The target was a VapC45 PIN like domain-containing protein from Actinomycetota.

Target sequence: MAARFFVDENDLALGKALAAMHDGVVYPGHPELPEVPRRTQDDLWLPVIGERQLVVITRDRRIRYRPVEKRAWVDHRVRGFVLTGTGSQSTTDSLAILERHWSALTALAEERPVGPWMHAVTTGSVREVDLS

Starting nanobody, numbered sequentially along the chain: DVQLVESGGGLVQPGGSLRLSCAYSGSGSRVFIVDWYRQAPGKERELVAGIVSGSPNYADSTNYADSVKGRFTISRDSAKNTVYLQMNSLKPEDTAVYYCNADALVGLNVDNYWGQGTQVTVSS

Modelled complex:
């Protein structure tokens, strides 16, 4: 079963670029995701992403630390990748990082269908984040 | 533990050919990107060629340094866990230690690994 991805509104241009390059990528306002219009707050789209079994991609590295969003991530068994580090400060840089790791991200998503989990992604690594 | 072992280096005359191999191993590892770098004495290590594993709907993608385009070909044999660099029309400026470099998924993490290198010398 092919993995499907959701890119949050933190970088909508990234989501649109990835959707143009890969099947199964959606973003806020996408026709196939009517439950998540543009400007939907994190605590409101996280349950939808969990129910739809989408895998999150986000540039919002602080999601690892915000108590409300982290609890929602865990409670809704969300699976996802957080771009971290200084090399992910632009849409162009973030796209390059994701394209470099795309096969590994896809493998992780397909082999780990049950959340919650989160991996931090940098230019040189993909590492599991401790959510406990 | 991921191990990368380069082989196939040696002494060759200008205009000759060599095929380098990068064999990768490690229980539970999967290799998605393999690059060849080279380093000549007194120079910085430079990328020569790379191969990225495609998804089921896409072929592998390759890239080459301008200095080797048309002369070098990178390829992958997934059944043997090996990446090859076919080097044709070799020139003295191709003399270097060639290193294999890979991104590998081990357990739940992706990391980067280097081989020990293999010497290529192009000389009359």
């Amino acid at each position: 079963m092919a993995a499907r991805f959701f890119v949050d509104e933190n970088d909508l241009a990234l989501g649109k670029a990835l959707a143009a390059m890969h099947d199964g990528v959606v973003y806020p306002g996408h026709p196939e995701l009517p439950e998540v219009p543009r400007r939907t707050q994190d605590d409101l789209w996280l349950p939808v992403i969990g129910e739809r079994q989408l895998v999150v991609i986000t540039r919002d590295r602080r999601i690892r630390y915000r108590p409300v969003e982290k609890r929602a991530w865990v409670d809704h068994r969300v699976r996802g990748f957080v771009l971290t580090g200084t090399g992910s400060q632009s849409t162009t840089d973030s796209l390059a990082i994701l394209e470099r790791h795309w096969s590994a991200l896809t493998a992780l998503a397909e082999e780990r269908p049950v959340g919650p989990w989160m991996h931090a992604v940098t230019t040189g690594s993909v590492r599991e984040v401790d959510l406990s | 533990d991921v191990q990368l072992v380069e082989s196939g280096g040696g002494l060759v005359q200008p205009g000759g050919s060599l095929r380098l191999s990068c064999a990768y191993s490690g229980s539970g590892s999967r290799v998605f990107i393999v690059d060849w770098y080279r380093q000549a004495p007194g120079k910085e290590r430079e990328l020569v060629a790379g191969i990225v594993s495609g998804s089921p709907n896409y072929a592998d993608s390759t890239n080459y340094a301008d200095s080797v385009k048309g002369r070098f070909t990178i390829s992958r044999d997934s059944a043997k866990n090996t990446v090859y660099l076919q080097m044709n029309s070799l020139k003295p400026e191709d003399t270097a230690v060639y290193y294999c470099n890979a991104d590998a998924l081990v357990g739940l993490n992706v990391d980067n690994y280097w081989g020990q290198g293999t010497q290529v010398t192009v000389s009359s």

All structures and binding effects described here were predicted by computation, and none was measured.

The first mutant changed the nanobody from I to V at position 33 in CDR1 and V to F at position 52 in CDR2. I33 had packed against target R100, while V52 had no stable partner. It was predicted to bind far more tightly and became the working design. V33 stayed on R100 and F52 only grazed target E99, so the contacts hardly explained so large a gain.

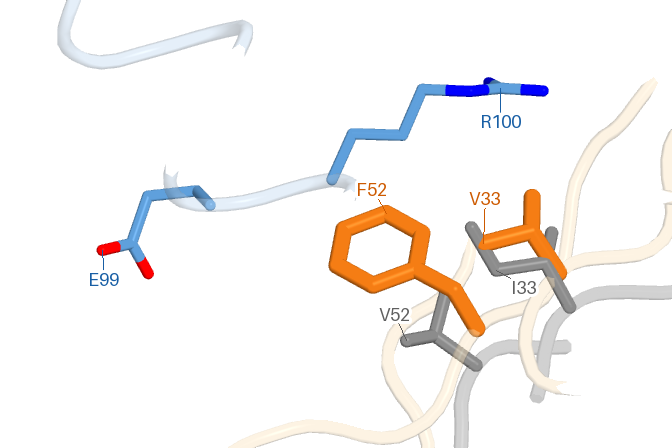
I to V at position 33 and V to F at position 52 near target E99 and R100, with old side chains gray, new ones orange and target residues blue. Throughout, dashed lines are the polar contacts of just the one model drawn; the text goes by what most predictions agree on, which may be fewer bonds.

Next came S to N at position 53 in CDR2, with D to N at positions 103 and 111 in CDR3. S53 had brushed target S103, and the aspartates had formed salt bridges with target R100 and R127, respectively. The trio was expected to enhance affinity and was carried forward. N53 made a backbone hydrogen bond with target S103. N103 and N111 hydrogen-bonded to the same arginines, and N103 also packed on target H101. Neutral amides apparently sufficed here, perhaps because they cost less to desolvate.

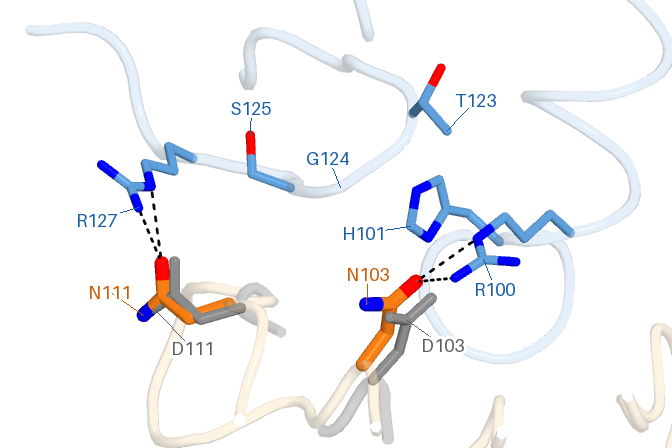
D to N at positions 103 and 111, with target R100, H101 and R127.

Another mutant paired F to E at position 52 with G to T at position 54. In the working design, F52 lay against target E99 and R100, and G54 lightly touched target H22, E99, W102 and S103. This pair underperformed badly in silico. E52 found no lasting partner and T54 only skimmed target S103. Despite new contacts elsewhere, the nanobody's V33 lost its packing and N103 its hydrogen bond on target R100. Trading a ring for a carboxylate near E99 plausibly unsettled this patch.

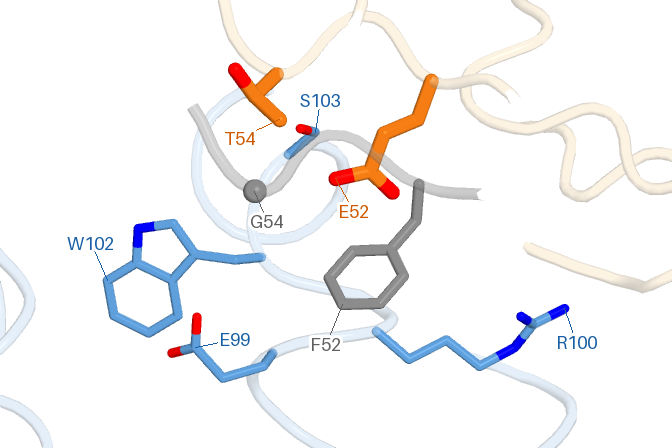
F to E at position 52 and G to T at position 54, with target E99, R100, W102 and S103.

F to S at position 32, D to T at position 35 and V to G at position 110 were tried together. F32 had packed on target S103 and A104, and D35 had formed a salt bridge with target R100. V110 had both packed on target V126 and hydrogen-bonded to it, backbone to backbone. Predicted binding was far weaker, and no reliable pose emerged. Stripping hydrophobic surface and a charge pair at once was probably too much.

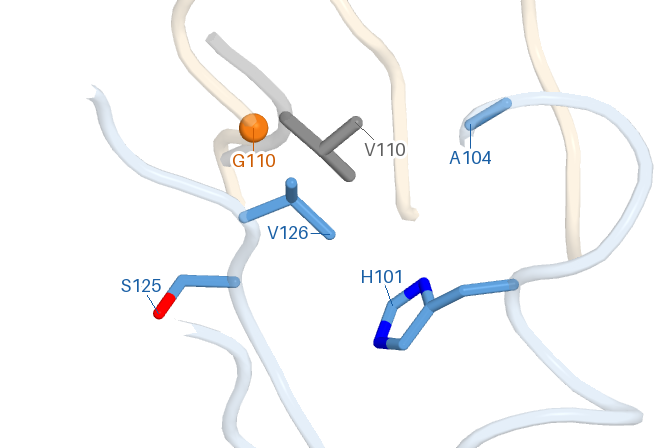
V to G at position 110, overlaid on the working design's pose, with target A104 and V126.

R to V at position 30 in CDR1 was combined with F to G at position 52. R30 had been salt-bridged to target E111, and F52 had rested on target E99 and R100. The mutations were expected to reduce affinity sharply. The nanobody could not be placed with confidence, and the loss of either the charge or the ring could have been responsible.

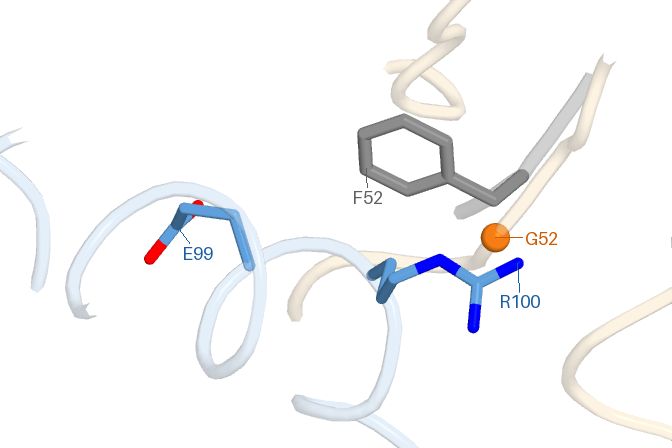
F to G at position 52, with target E99 and R100.

The next mutant carried F to N at position 32, G to S at position 54 and N to Q at position 111. F32 had covered target S103 and A104, G54 had sat loosely by target E99 and its neighbours, and N111 had hydrogen-bonded to target R127. It performed about the same in silico and was not adopted. N32 made only glancing contacts, Q111 packed on R127, and N53 lost its bond to target S103. However, S54 hydrogen-bonded to target E99 and L105 reached target A104, so gains may have offset losses.

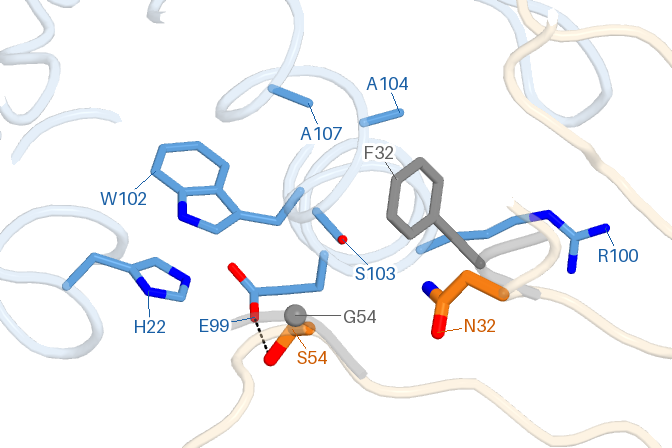
G to S at position 54 and F to N at position 32, with target E99, S103 and A104.

Within CDR3, N to L at position 103 accompanied N to D at position 109. N103 had engaged target R100 and H101, while N109 had packed on target R127 and hydrogen-bonded to the backbone of target E128. The mutant was predicted to bind more weakly. D109 kept those contacts, and L103 packed on target R100, H101 and G124 without a hydrogen bond. That missing bond, or the new negative charge near E128, may have been the cost.

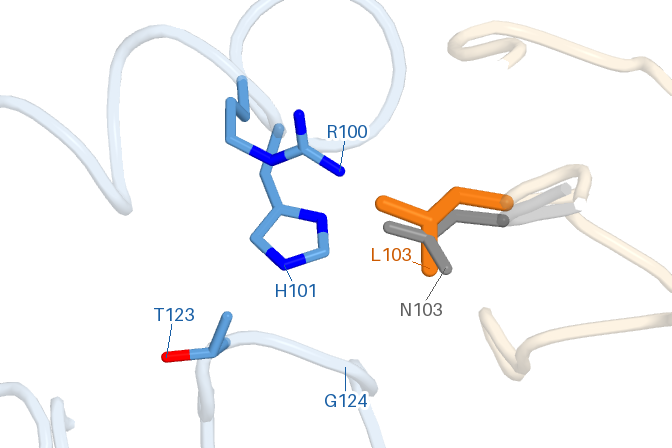
N to L at position 103, with target R100, H101 and G124.

G to S at position 54 then returned, alongside V to I at position 110. G54 had made only light contacts, and V110 had paired with target V126. This combination underperformed in silico. S54 packed on target E99 and made a backbone hydrogen bond with target S103, while I110 kept the V126 pairing and reached target A104. These added contacts did not account for the decline.

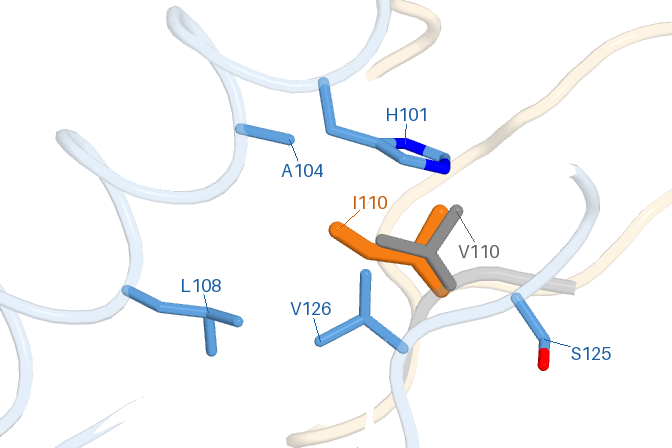
V to I at position 110, with target A104 and V126.

D to R at position 35 and V to Y at position 110 altered the residues that had held target R100 and V126, respectively. A large reduction in affinity was expected, and the complex had no dependable pose. An arginine facing R100 would likely be repelled, and tyrosine may have been too bulky beside the target's strand.

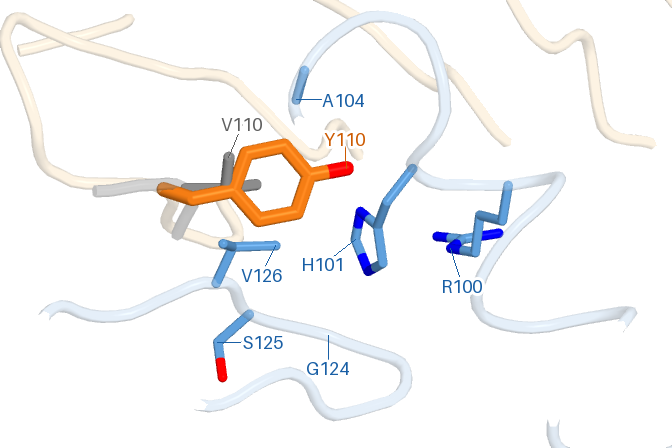
V to Y at position 110, overlaid on the working design's pose, with target H101, A104 and V126.

The following mutant had N to S at position 103 and N to W at position 109. These asparagines had hydrogen-bonded to target R100 and the backbone of target E128, respectively. It was predicted to bind much more weakly, with no trustworthy placement. Serine may have been too short to reach R100, and tryptophan could not reproduce an amide's bonding geometry.

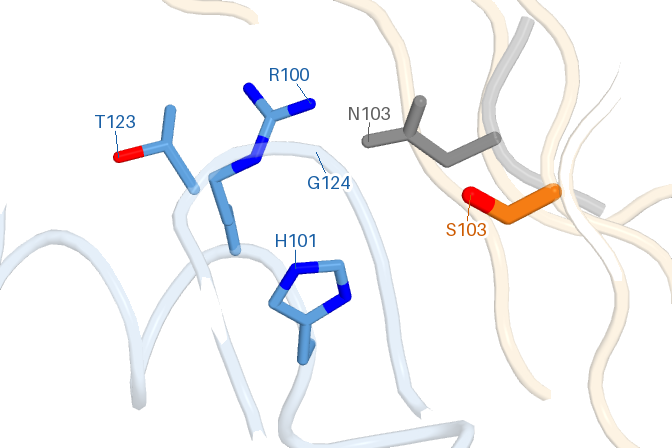
N to S at position 103, with target R100 and H101.

V to G at position 33, F to T at position 52 and P to R at position 56 followed. V33 and F52 had both packed on target R100, F52 also on target E99, and P56 had no regular contact. The mutant fell far behind the working design in silico. G33 and R56 held nothing consistently, T52 merely grazed R100, and N103 lost its hydrogen bond to it. This suggested that nonpolar packing around the arginine helped position it for polar partners.

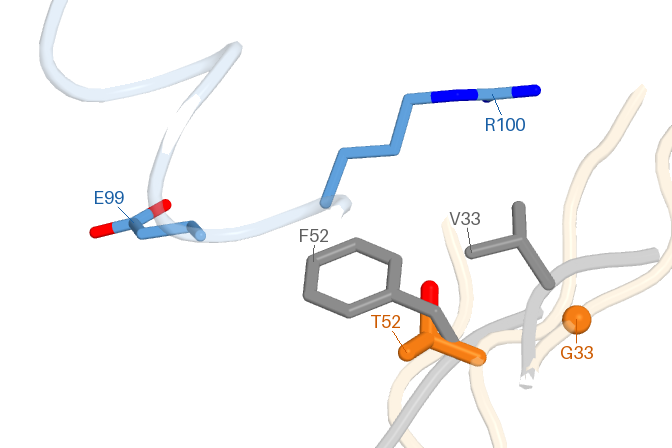
F to T at position 52 and V to G at position 33, with target E99 and R100.

G to L at position 54 was paired with N to D at position 103. G54 had lain near target W102 and S103, and N103 had contacted target R100 and H101. The pair was expected to reduce affinity. D103 regained its salt bridge, but L54 scarcely touched the target, F52 came off R100 and Y58 lost its hydrogen bond to the backbone of target M21. Leucine may have crowded CDR2 out of place.

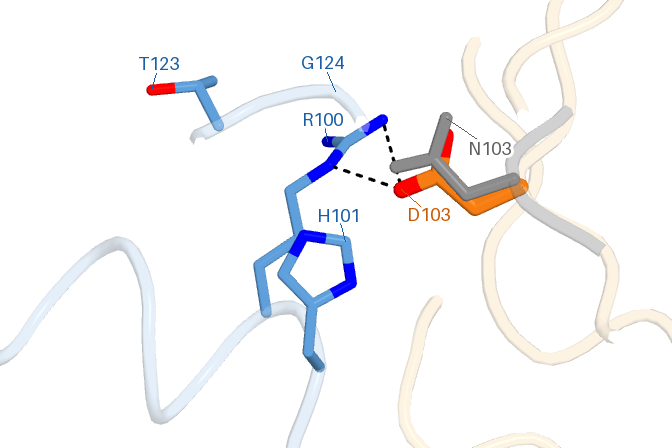
N to D at position 103, with target R100 and H101.

Then came G to A at position 54, where glycine had skimmed target S103 and its surroundings, and V to P at position 110, where valine had paired with target V126. This mutant outperformed the working design in silico and replaced it. The pose shifted, with A54 making a backbone hydrogen bond to target S103. P110, which has no backbone NH, lost the pairing but packed on target H119 and V126. The nanobody's N63 took over from N103 in bonding to target R100. Alanine may have steadied CDR2 without crowding it, though the shift obscured each mutation's share.

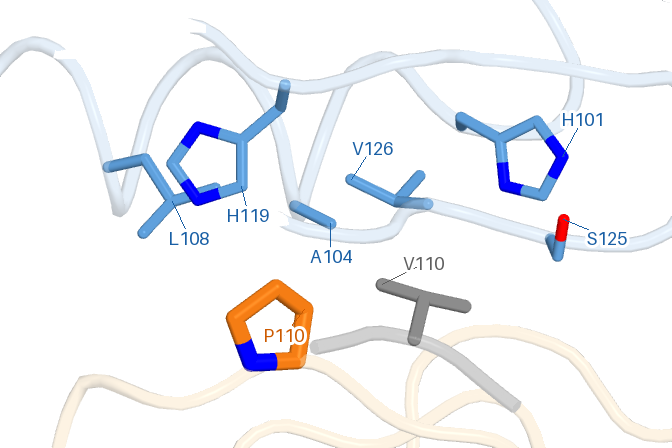
V to P at position 110, with target H119 and V126.

V to G at position 33 was next combined with two reversions, A to G at position 54 and P to V at position 110. V33 had packed on target R100, A54 had bonded to target S103, and P110 had rested on target H119 and V126. Weaker binding was predicted. The pose moved and V110 recovered its backbone pairing, but G33 lost R100 and G54 only brushed S103. The glycines seemed the likelier cause, since they remove packing and loosen loops.

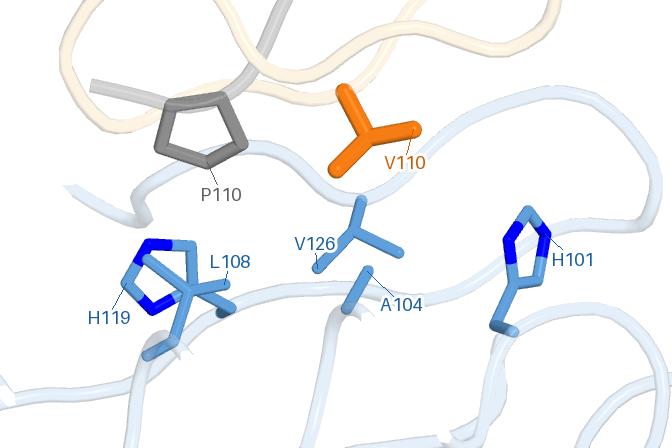
P to V at position 110, with target H119 and V126.

One mutant brought together F to L at position 32, F to S at position 52 and L to G at position 108. F32 had packed on target S103 and A104, F52 on target E99 and R100, and the nanobody's L108 on target E111 and R112. It was expected to reduce affinity severely, and its pose was uncertain. Shrinking hydrophobic side chains in all three CDRs probably left too little surface to bury.

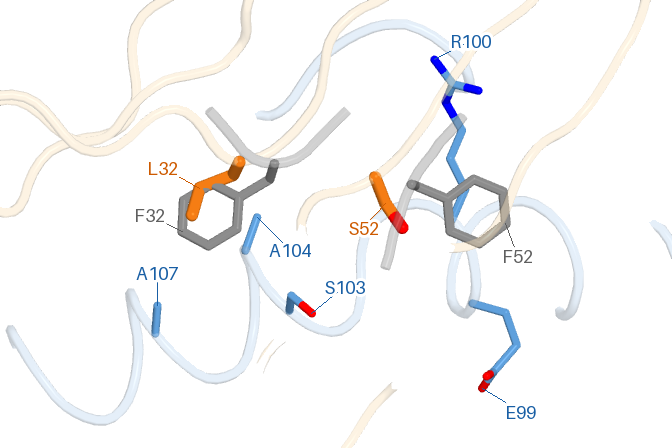
F to L at position 32 and F to S at position 52, with target E99, R100, S103 and A104.

P to V at position 110 was also tried with N to S at position 112. P110 had lain on target H119 and V126, while N112 had hydrogen-bonded to target R127 and the backbone of target G124 and packed on target S125. The mutant was predicted to bind more tightly and became the working design. As the pose shifted, V110 paired with V126 again, N103 returned to target R100 and H101, and Y58 regained target M21. S112 hardly touched G124. Restoring the backbone pairing while keeping A54 may have helped, although serine's part was not isolated.

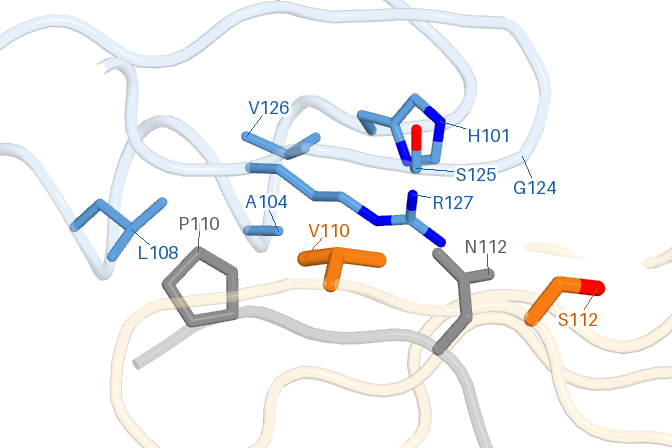
P to V at position 110 and N to S at position 112, with target G124, V126 and R127.

That design was the best overall, with a confidently modelled interface and far tighter predicted binding than the start. It carried V33, F52, N53, A54, N103, N111 and S112 as its mutations.

Final sequence: DVQLVESGGGLVQPGGSLRLSCAYSGSGSRVFVVDWYRQAPGKERELVAGIFNASPNYADSTNYADSVKGRFTISRDSAKNTVYLQMNSLKPEDTAVYYCNANALVGLNVNSYWGQGTQVTVSS

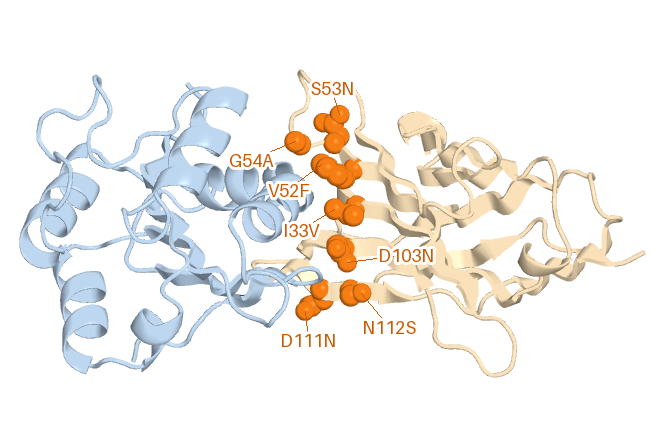
The final complex, with the target pale blue, the nanobody pale orange and side chains that differ from the start as orange spheres.

Overall, the predictions favored a nanobody that surrounded target R100 with nonpolar V33 and aromatic F52, an acidic D35 and an amide at position 103. Along the same helical stretch, F32 covered target S103 and A104, N53 and a small A54 bonded to S103, and a basic R30 met target E111. In CDR3, hydrophobic residues at 105 and 108 packed on target L108 and R112, respectively, V110 paired with the strand at target V126, and amides at 109 and 111 bonded to target E128 and R127.

The predictions argued against replacing F52 with small or polar residues, losing the acid at 35, putting glycine at 33, or placing bulky side chains at 54, 109 or 110. Extra contacts or a restored salt bridge did not ensure better predicted affinity. Because every mutant combined mutations, these preferences remained inferences about the individual positions.